The starting design was a nanobody (VHH) modelled against a glutathione peroxidase from Nitrobacteraceae. It sat with its CDR3 loop along the target's strands and its CDR1 and CDR2 loops near the end of a helix.

Target sequence: MTETIENPPLPDRLSVDPRSPYYNEAVLQRDVGIRFKGAEKSNVEEYCVSEGWVRVPAGAAKDRHGNPLLIKLSGEVEPYYRD

Starting nanobody: QVQLQESGGGLVQAGGSLRLSCAASGGTSSINAMAWFRQAPGKAREFAAGIRVGSGRTDYEDSVKGRFTISRDNAKNTMYLQMNSLKPEDTAVYYCAAILIRKTFRKPTWDDMDYWGKGTQVTVSS

The predicted pose of the binder on its target:
């Protein structure tokens, strides 16, 4: 029986991009999953529950700085902790 | 950039114990998980034990369960591997590895480590 640290509240909007104001290290150090339109979606880089969207890479495409180009997909978003 | 430094390797007789340490420095706040891998002579490097930084959850490869214990001192950014009941089959170079916060919300796996230490030799004699 190993004590684990309790999960912080899941924010309405969360980004894995450290340049984003929605980056949250404490949350991101947990195993966060995203259900989008009722199904697990593994390639999400940002979500917003209240506005109903996720951002995902547009294939292998990169911007001029080498970062993935992202597209926004509209739909129901349900973040959750897998652990 | 994250830097990983292992210590604590050496020669030990079968049945003995060793404690490995891995000190992490640099951008350590971005580390999501840390792990020990090992590579025996003539074999592929394989996962031995891992620990999630945020939750403290641990995972072990079946051959080391009950004998090896992974732990982490968050204040020192140092991971440990307590190895008990050592067998000659445990002889390997042991590598500290770290995974950064994922660039997507996919399920994390031990397959995609971002940083590796230089390794420390553990030799178990019969």
């Amino acid at each position: 029986m190993t004590e684990t640290i309790e999960n912080p509240p899941l924010p309405d909007r969360l980004s894995v991009d450290p340049r984003s104001p929605y980056y949250n290290e404490a949350v991101l150090q947990r195993d966060v999953g995203i259900r989008f339109k009722g199904a697990e979606k593994s390639n999400v880089e940002e979500y917003c529950v209240s506005e109903g969207w996720v951002r995902v890479p547009a294939g292998a495409a990169k911007d001029r700085h080498g970062n993935p180009l992202l597209i926004k997909l509209s739909g129901e978003v349900e973040p959750y902790y897998r652990d | 950039q994250v830097q990983l430094q292992e210590s604590g390797g050496g020669l030990v007789q079968a049945g003995g114990s060793l404690r490995l340490s891995c000190a992490a420095s640099g951008g350590t706040s971005s580390i999501n998980a840390m792990a020990w891998f090992r590579q025996a002579p003539g074999k592929a490097r394989e996962f031995a034990a891992g620990i999630r930084v945020g939750s403290g959850r641990t995972d072990y490869e079946d051959s080391v369960k009950g004998r090896f214990t992974i732990s982490r001192d968050n204040a020192k950014n140092t991971m440990y591997l307590q190895m008990n009941s050592l067998k000659p089959e445990d002889t390997a170079v042991y590598y500290c590895a770290a995974i950064l916060i994922r660039k997507t919300f996919r399920k994390p796996t031990w397959d995609d480590m971002d940083y590796w230490g230089k390794g420390t030799q553990v030799t178990v004699s019969s």

Residues are numbered sequentially along each chain, not by an antibody scheme. Every structure and outcome here was computed, and none was measured at the bench.

In CDR3, F105 nestled among the target's L14, V16, L28, V32, I34, V44, E45 and Y47, while its backbone hydrogen-bonded to V44 and R82. The binder's T104 and R106 both bonded to the backbone of target S42. Nearby, binder I101 lay against target L28 and Q29, K107 against target R82, and P108 against target D31. CDR1 met the target's Q29 through S29, I31 and N32, and the backbone of G54 in CDR2 bonded to target R30. Each round made one binder mutation in the template, meaning the best design so far.

Round 1 tried S55Y in CDR2, and the modelled interface deteriorated. The serine had only grazed the target's T4, I5, R30 and D83, yet with tyrosine the nanobody could not be placed reliably. A rigid aromatic ring may fit poorly into this largely polar corner.

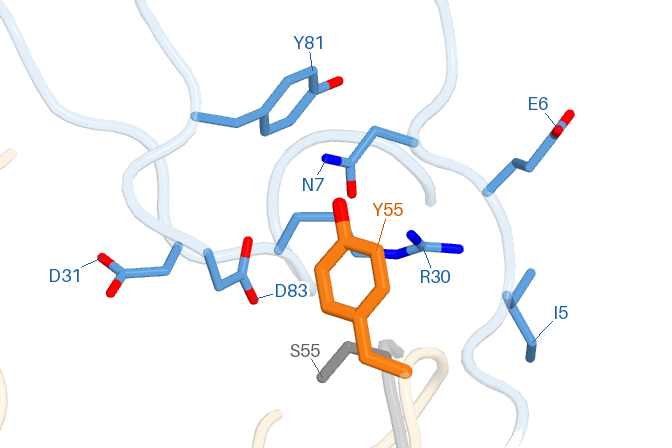
S55Y laid onto the earlier pose near target I5, R30 and D83, with the old side chain gray, the new one orange and target residues blue. Here and below, any dashes link polar atoms that lie close in one sampled model; the text goes by what most predictions agree on, which may be fewer bonds.

With F105V in round 2, predicted affinity fell. Phenylalanine had reached across a broad hydrophobic patch on the target, and the variant found no dependable pose. Valine is also hydrophobic, but is probably too short to span the patch.

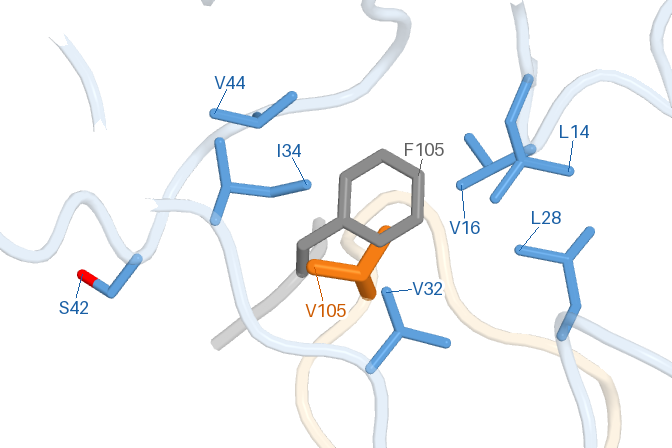
F105V among target L14, V16, L28, V32, I34 and V44.

Round 3 introduced S29Y in CDR1 and left predicted affinity about level. The backbone bond to target Q29 gave way to a tyrosine contact with target P18, and the nanobody shifted. Binder T104 let go of the target's S42, N43 and V44 and engaged L28 and R82 instead. The gains and losses apparently cancelled, and the template kept its serine.

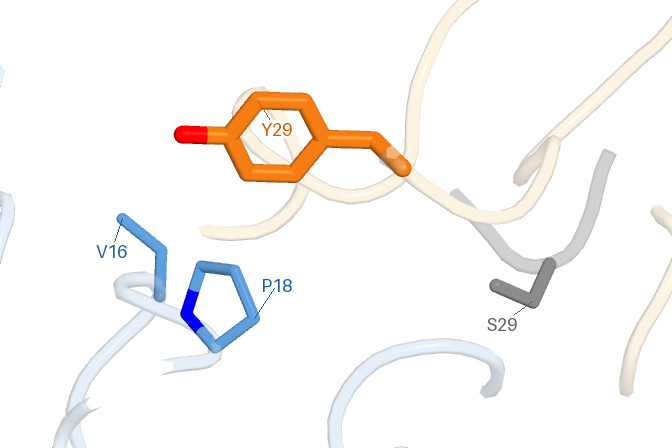
S29Y near target V16 and P18, with the old binder laid onto the new pose.

G54D, in round 4, lowered predicted affinity. Glycine had offered its backbone to target R30, whereas the aspartate variant had no convincing placement. An acid might seem a good partner for that arginine, but the target's D31 and D83 are also close, and any side chain could crowd this part of CDR2.

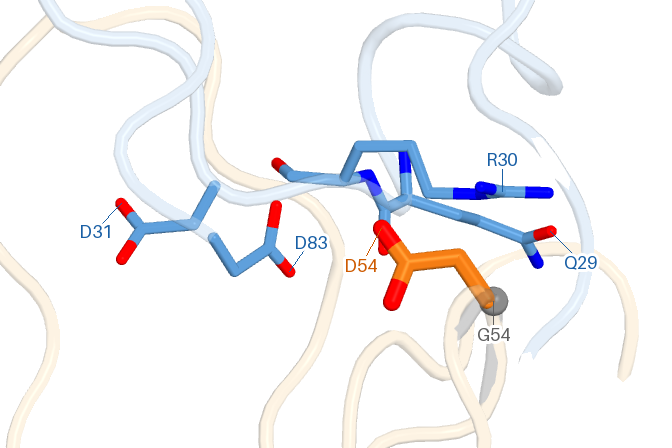
G54D laid onto the earlier pose beside target Q29, R30, D31 and D83.

The modelled interface was essentially unchanged by R102K in round 5. Arginine and lysine alike only brushed target V16. The swap preserved the positive charge at a peripheral CDR3 position, and it was not carried forward.

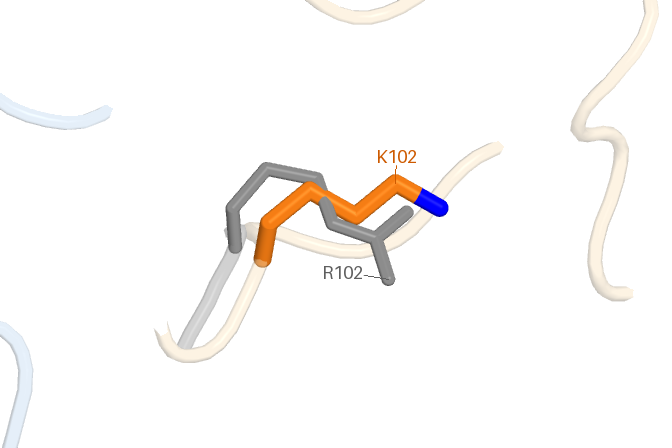
R102K, with no target residue close enough to be drawn.

In round 6, I31V made no appreciable difference to predicted affinity. This CDR1 residue bonded to target Q29 through its backbone, which valine did just as isoleucine had. Binder R57 picked up a contact with target D83 without any overall gain, so isoleucine stayed.

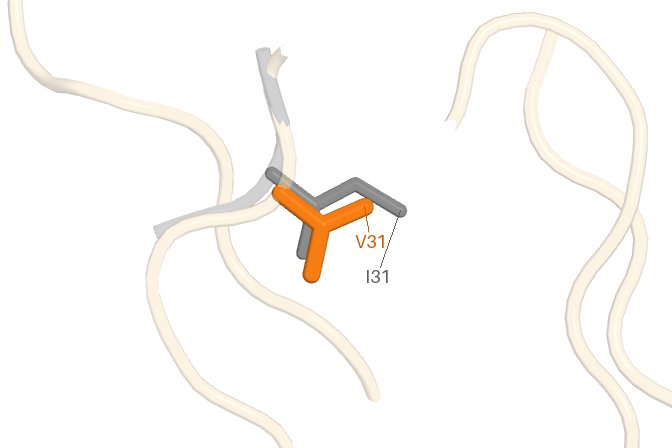
I31V, with no target residue near enough to appear.

Round 7 tested F105N, and the modelled interface deteriorated. The ring's contacts with the target's leucines, valines and I34 were replaced by no trustworthy pose at all. A small polar amide would cover little of that surface and find few hydrogen-bond partners among those side chains.

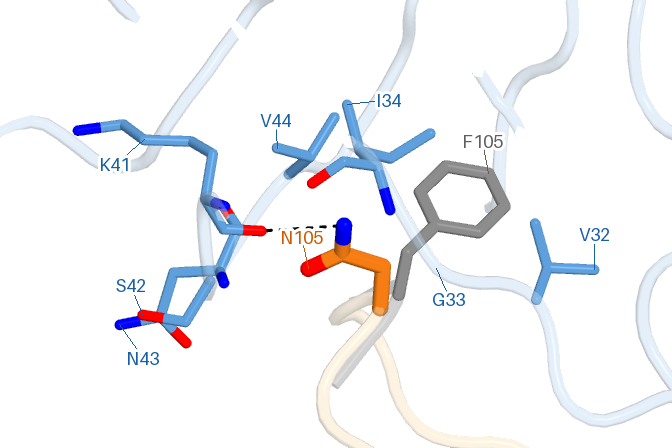
F105N near target V32, I34, S42 and V44.

Predicted affinity also dropped with F105L in round 8. Leucine is a closer substitute for phenylalanine, yet it too left the docking uncertain. Hydrophobicity alone therefore seemed insufficient: the patch from target L14 to Y47 probably needs the reach and flat shape of the ring.

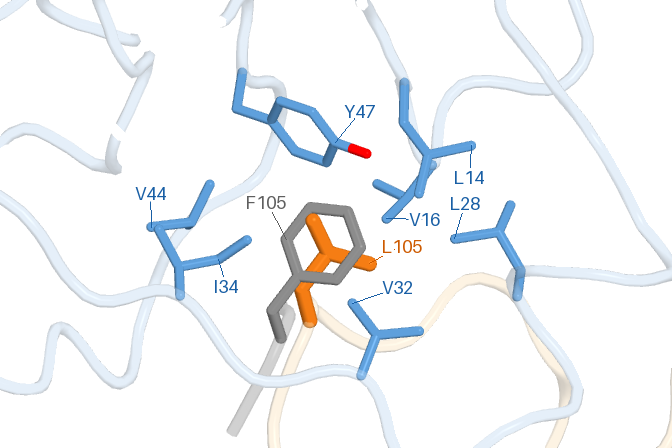
F105L among target L14, V16, L28, V32, I34, V44 and Y47.

Round 9 brought R106G, and predicted affinity fell. Arginine had rested against target S42 and made backbone bonds to S42 and R82, but the glycine variant did not settle on the target. Glycine can form the same backbone bonds, so the likelier problem was extra flexibility directly beside the binder's F105.

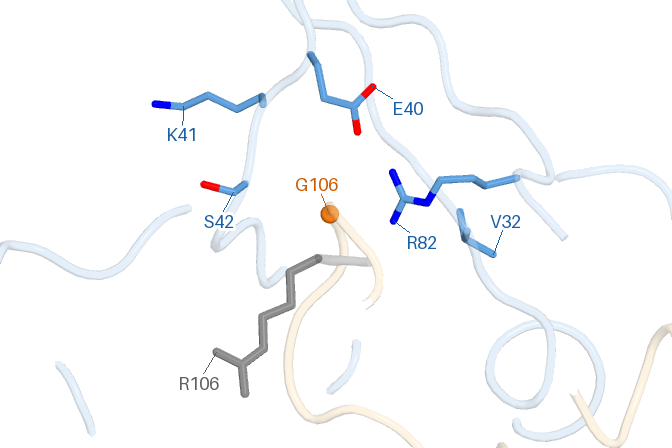
R106G near target K41, S42 and R82.

With S29V in round 10, the modelled interface came out much as before. Valine lost the serine's backbone bond to target Q29 and made no lasting contact of its own. The pose shifted again, with binder T104 leaving the target's S42, N43 and V44 for L28, and binder R102 settling against target V16. Two quite different replacements had now been tolerated at this position, and neither was adopted.

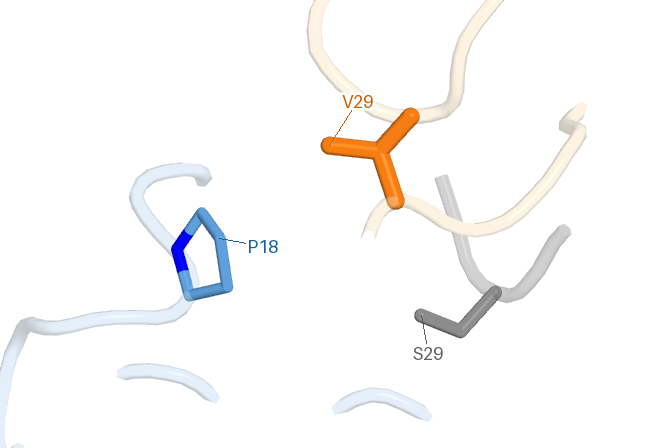
S29V near target P18, with the old binder laid onto the new pose.

F105R, in round 11, sent predicted affinity sharply down. No credible complex emerged to replace the one built around phenylalanine. Arginine has the length to enter the hydrophobic patch, but burying its charge among target L14, L28, V32 and I34 would presumably be costly.

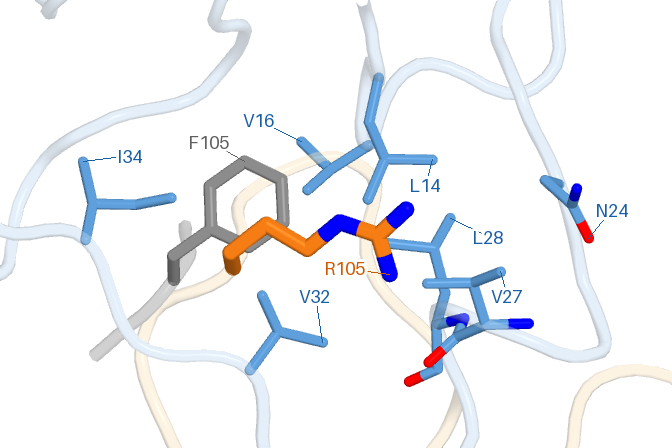
F105R laid onto the earlier pose among target L14, V16, L28, V32 and I34.

Round 12 reversed a charge with R106E, and predicted affinity rose. Glutamate retained the backbone bond to target R82, although the arginine's contacts with target S42 dropped away, and binder R57 gained a contact with target D83. These changes do not fully explain the result. An acid may be more comfortable than a base near the target's R82, though no salt bridge was seen, and unlike glycine it would keep the backbone restrained. R106E entered the template.

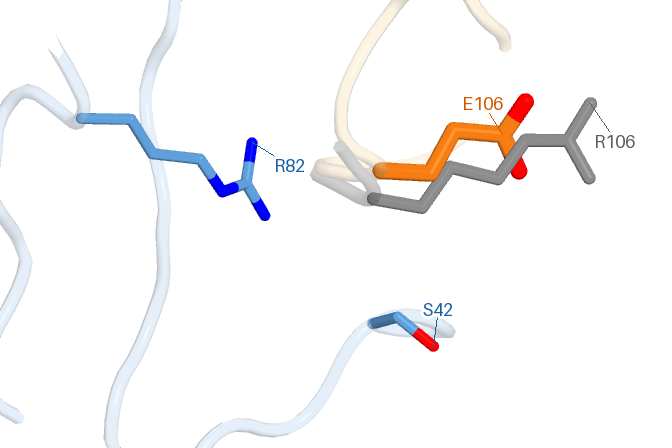
R106E beside target S42 and R82.

In round 13, G54E made the modelled interface deteriorate severely. Glycine's backbone bond to target R30 was gone along with any reliable pose. The longer acid fared no better than aspartate, suggesting that this spot has little room for a side chain or dislikes negative charge. Since only acids were tried, the two explanations could not be separated.

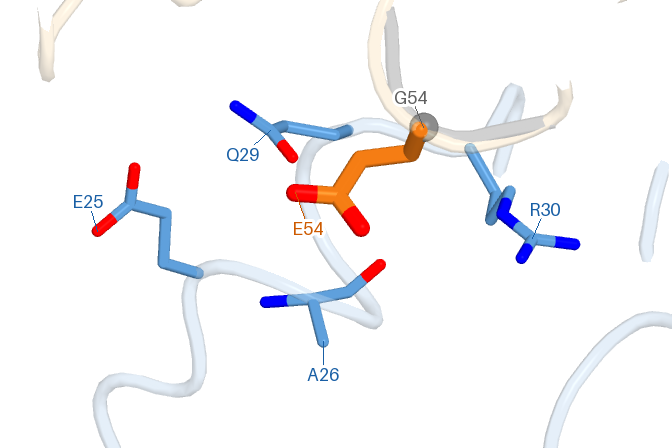
G54E laid onto the earlier pose near target E25, A26, Q29 and R30.

Predicted affinity declined with T104W in round 14. Threonine had hydrogen-bonded to the backbone of target S42 and fitted against N43 and V44, while tryptophan left the nanobody's position unresolved. The indole lacks that hydroxyl and is probably too bulky where CDR3 runs so close to the target's strand.

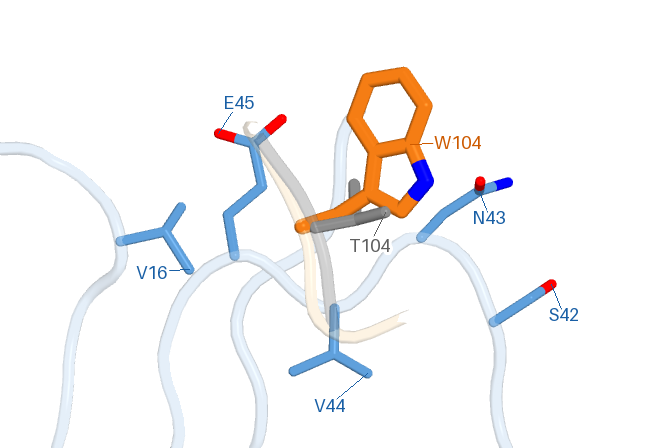
T104W beside target V16, S42, N43, V44 and E45.

Round 15 tried S55R, and the modelled interface improved. In the current template, the serine had made a backbone bond with target I5 and touched R30. Arginine instead lay against the target's N7 and D83, where a flexible, positively charged chain plausibly suits an amide and an acid. CDR1 also engaged more closely: binder S29 bonded to target E25 and Q29, and binder N32 to the backbone of target Q29. The gain came despite the loss of the binder's G54 bond to target R30 and its R57 contact with target D83. The template now carried R106E+S55R.

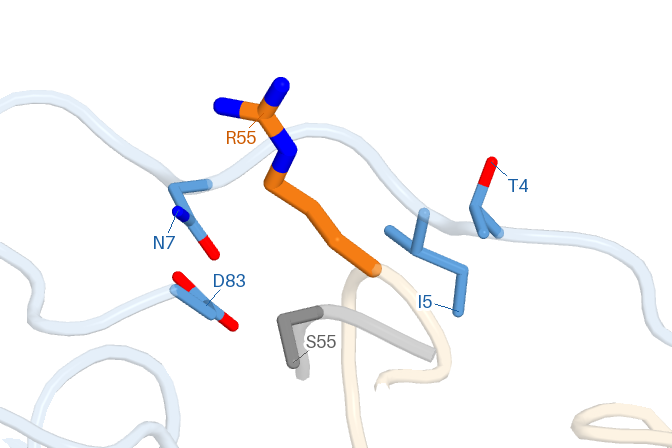
S55R near target T4, I5, N7 and D83, with the old binder laid onto the new pose.

R55Y followed in round 16, and predicted affinity fell steeply. The arginine's contacts with target N7 and D83 were given up, and the variant had no well-defined pose. Tyrosine had now done worse than both serine and arginine here, which suggests that the site accepts length when it comes with flexibility and a suitable charge. Arginine remained.

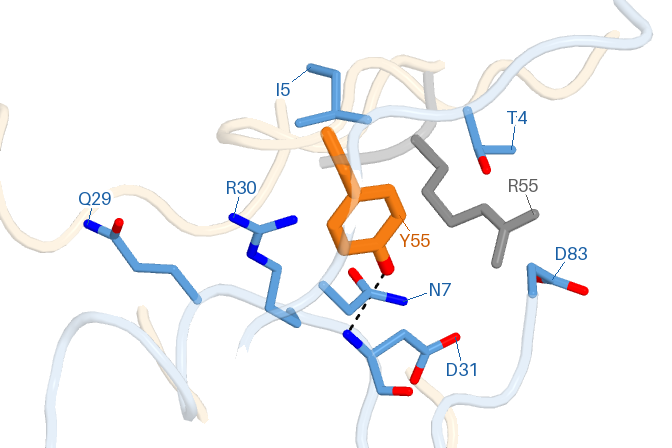
R55Y near target I5, N7, R30, D31 and D83.

Round 17 lengthened a CDR1 side chain with N32Q, and predicted affinity rose markedly. Asparagine had hydrogen-bonded to the backbone of target Q29 and R30. Glutamine bonded to the backbone of target L28 instead and lay against Q29. The extra methylene probably let the same amide reach a better-placed partner at the end of the helix while adding some close packing. The mutation was kept.

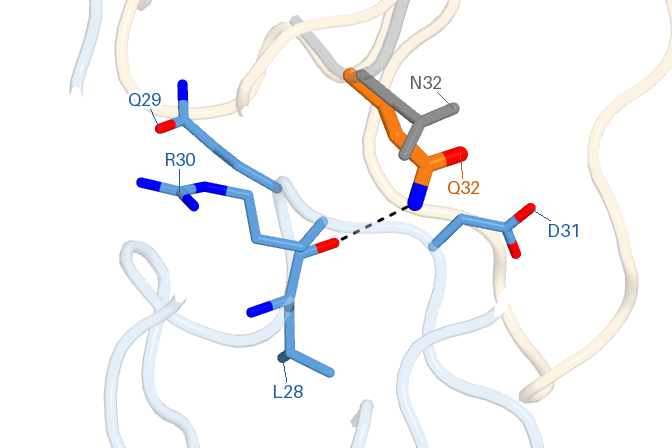
N32Q beside target L28, Q29, R30 and D31.

The best design overall carried N32Q+S55R+R106E, and its confidently modelled interface was far better than that of the starting nanobody.

Final nanobody: QVQLQESGGGLVQAGGSLRLSCAASGGTSSIQAMAWFRQAPGKAREFAAGIRVGRGRTDYEDSVKGRFTISRDNAKNTMYLQMNSLKPEDTAVYYCAAILIRKTFEKPTWDDMDYWGKGTQVTVSS

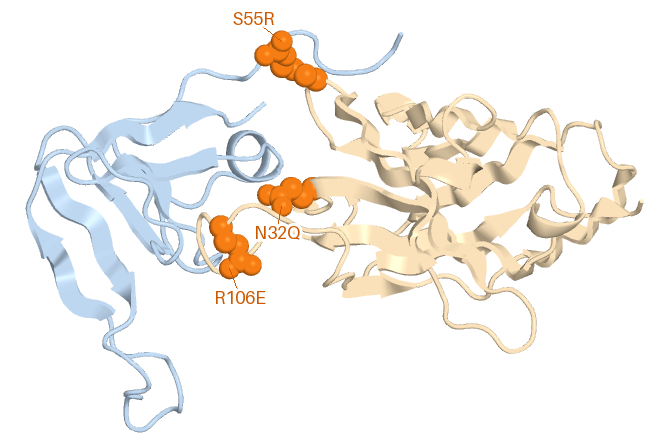
The whole final complex, with the target pale blue, the binder pale orange and the side chains that differ from the start as orange spheres.

For this target, the predictions favored a CDR3 anchored by phenylalanine at binder position 105, filling the hydrophobic patch around target L14, V16, L28, V32, I34, V44 and Y47. On either side, they favored a small threonine at 104, bonding to the backbone of target S42, and glutamate at 106, whose backbone met target S42 and R82 in the final model. At the helix, they preferred glutamine at binder position 32 for reaching the backbone of target L28. In CDR2, they preferred glycine at 54 and a long, basic arginine at 55 beside target D83. Binder positions 29, 31 and 102 tolerated the replacements tried, while I101, K107 and P108 contributed contacts but were never varied. The changes to avoid, by these predictions, were smaller, polar or charged residues at 105, tryptophan at 104, glycine at 106, acids at 54 and tyrosine at 55.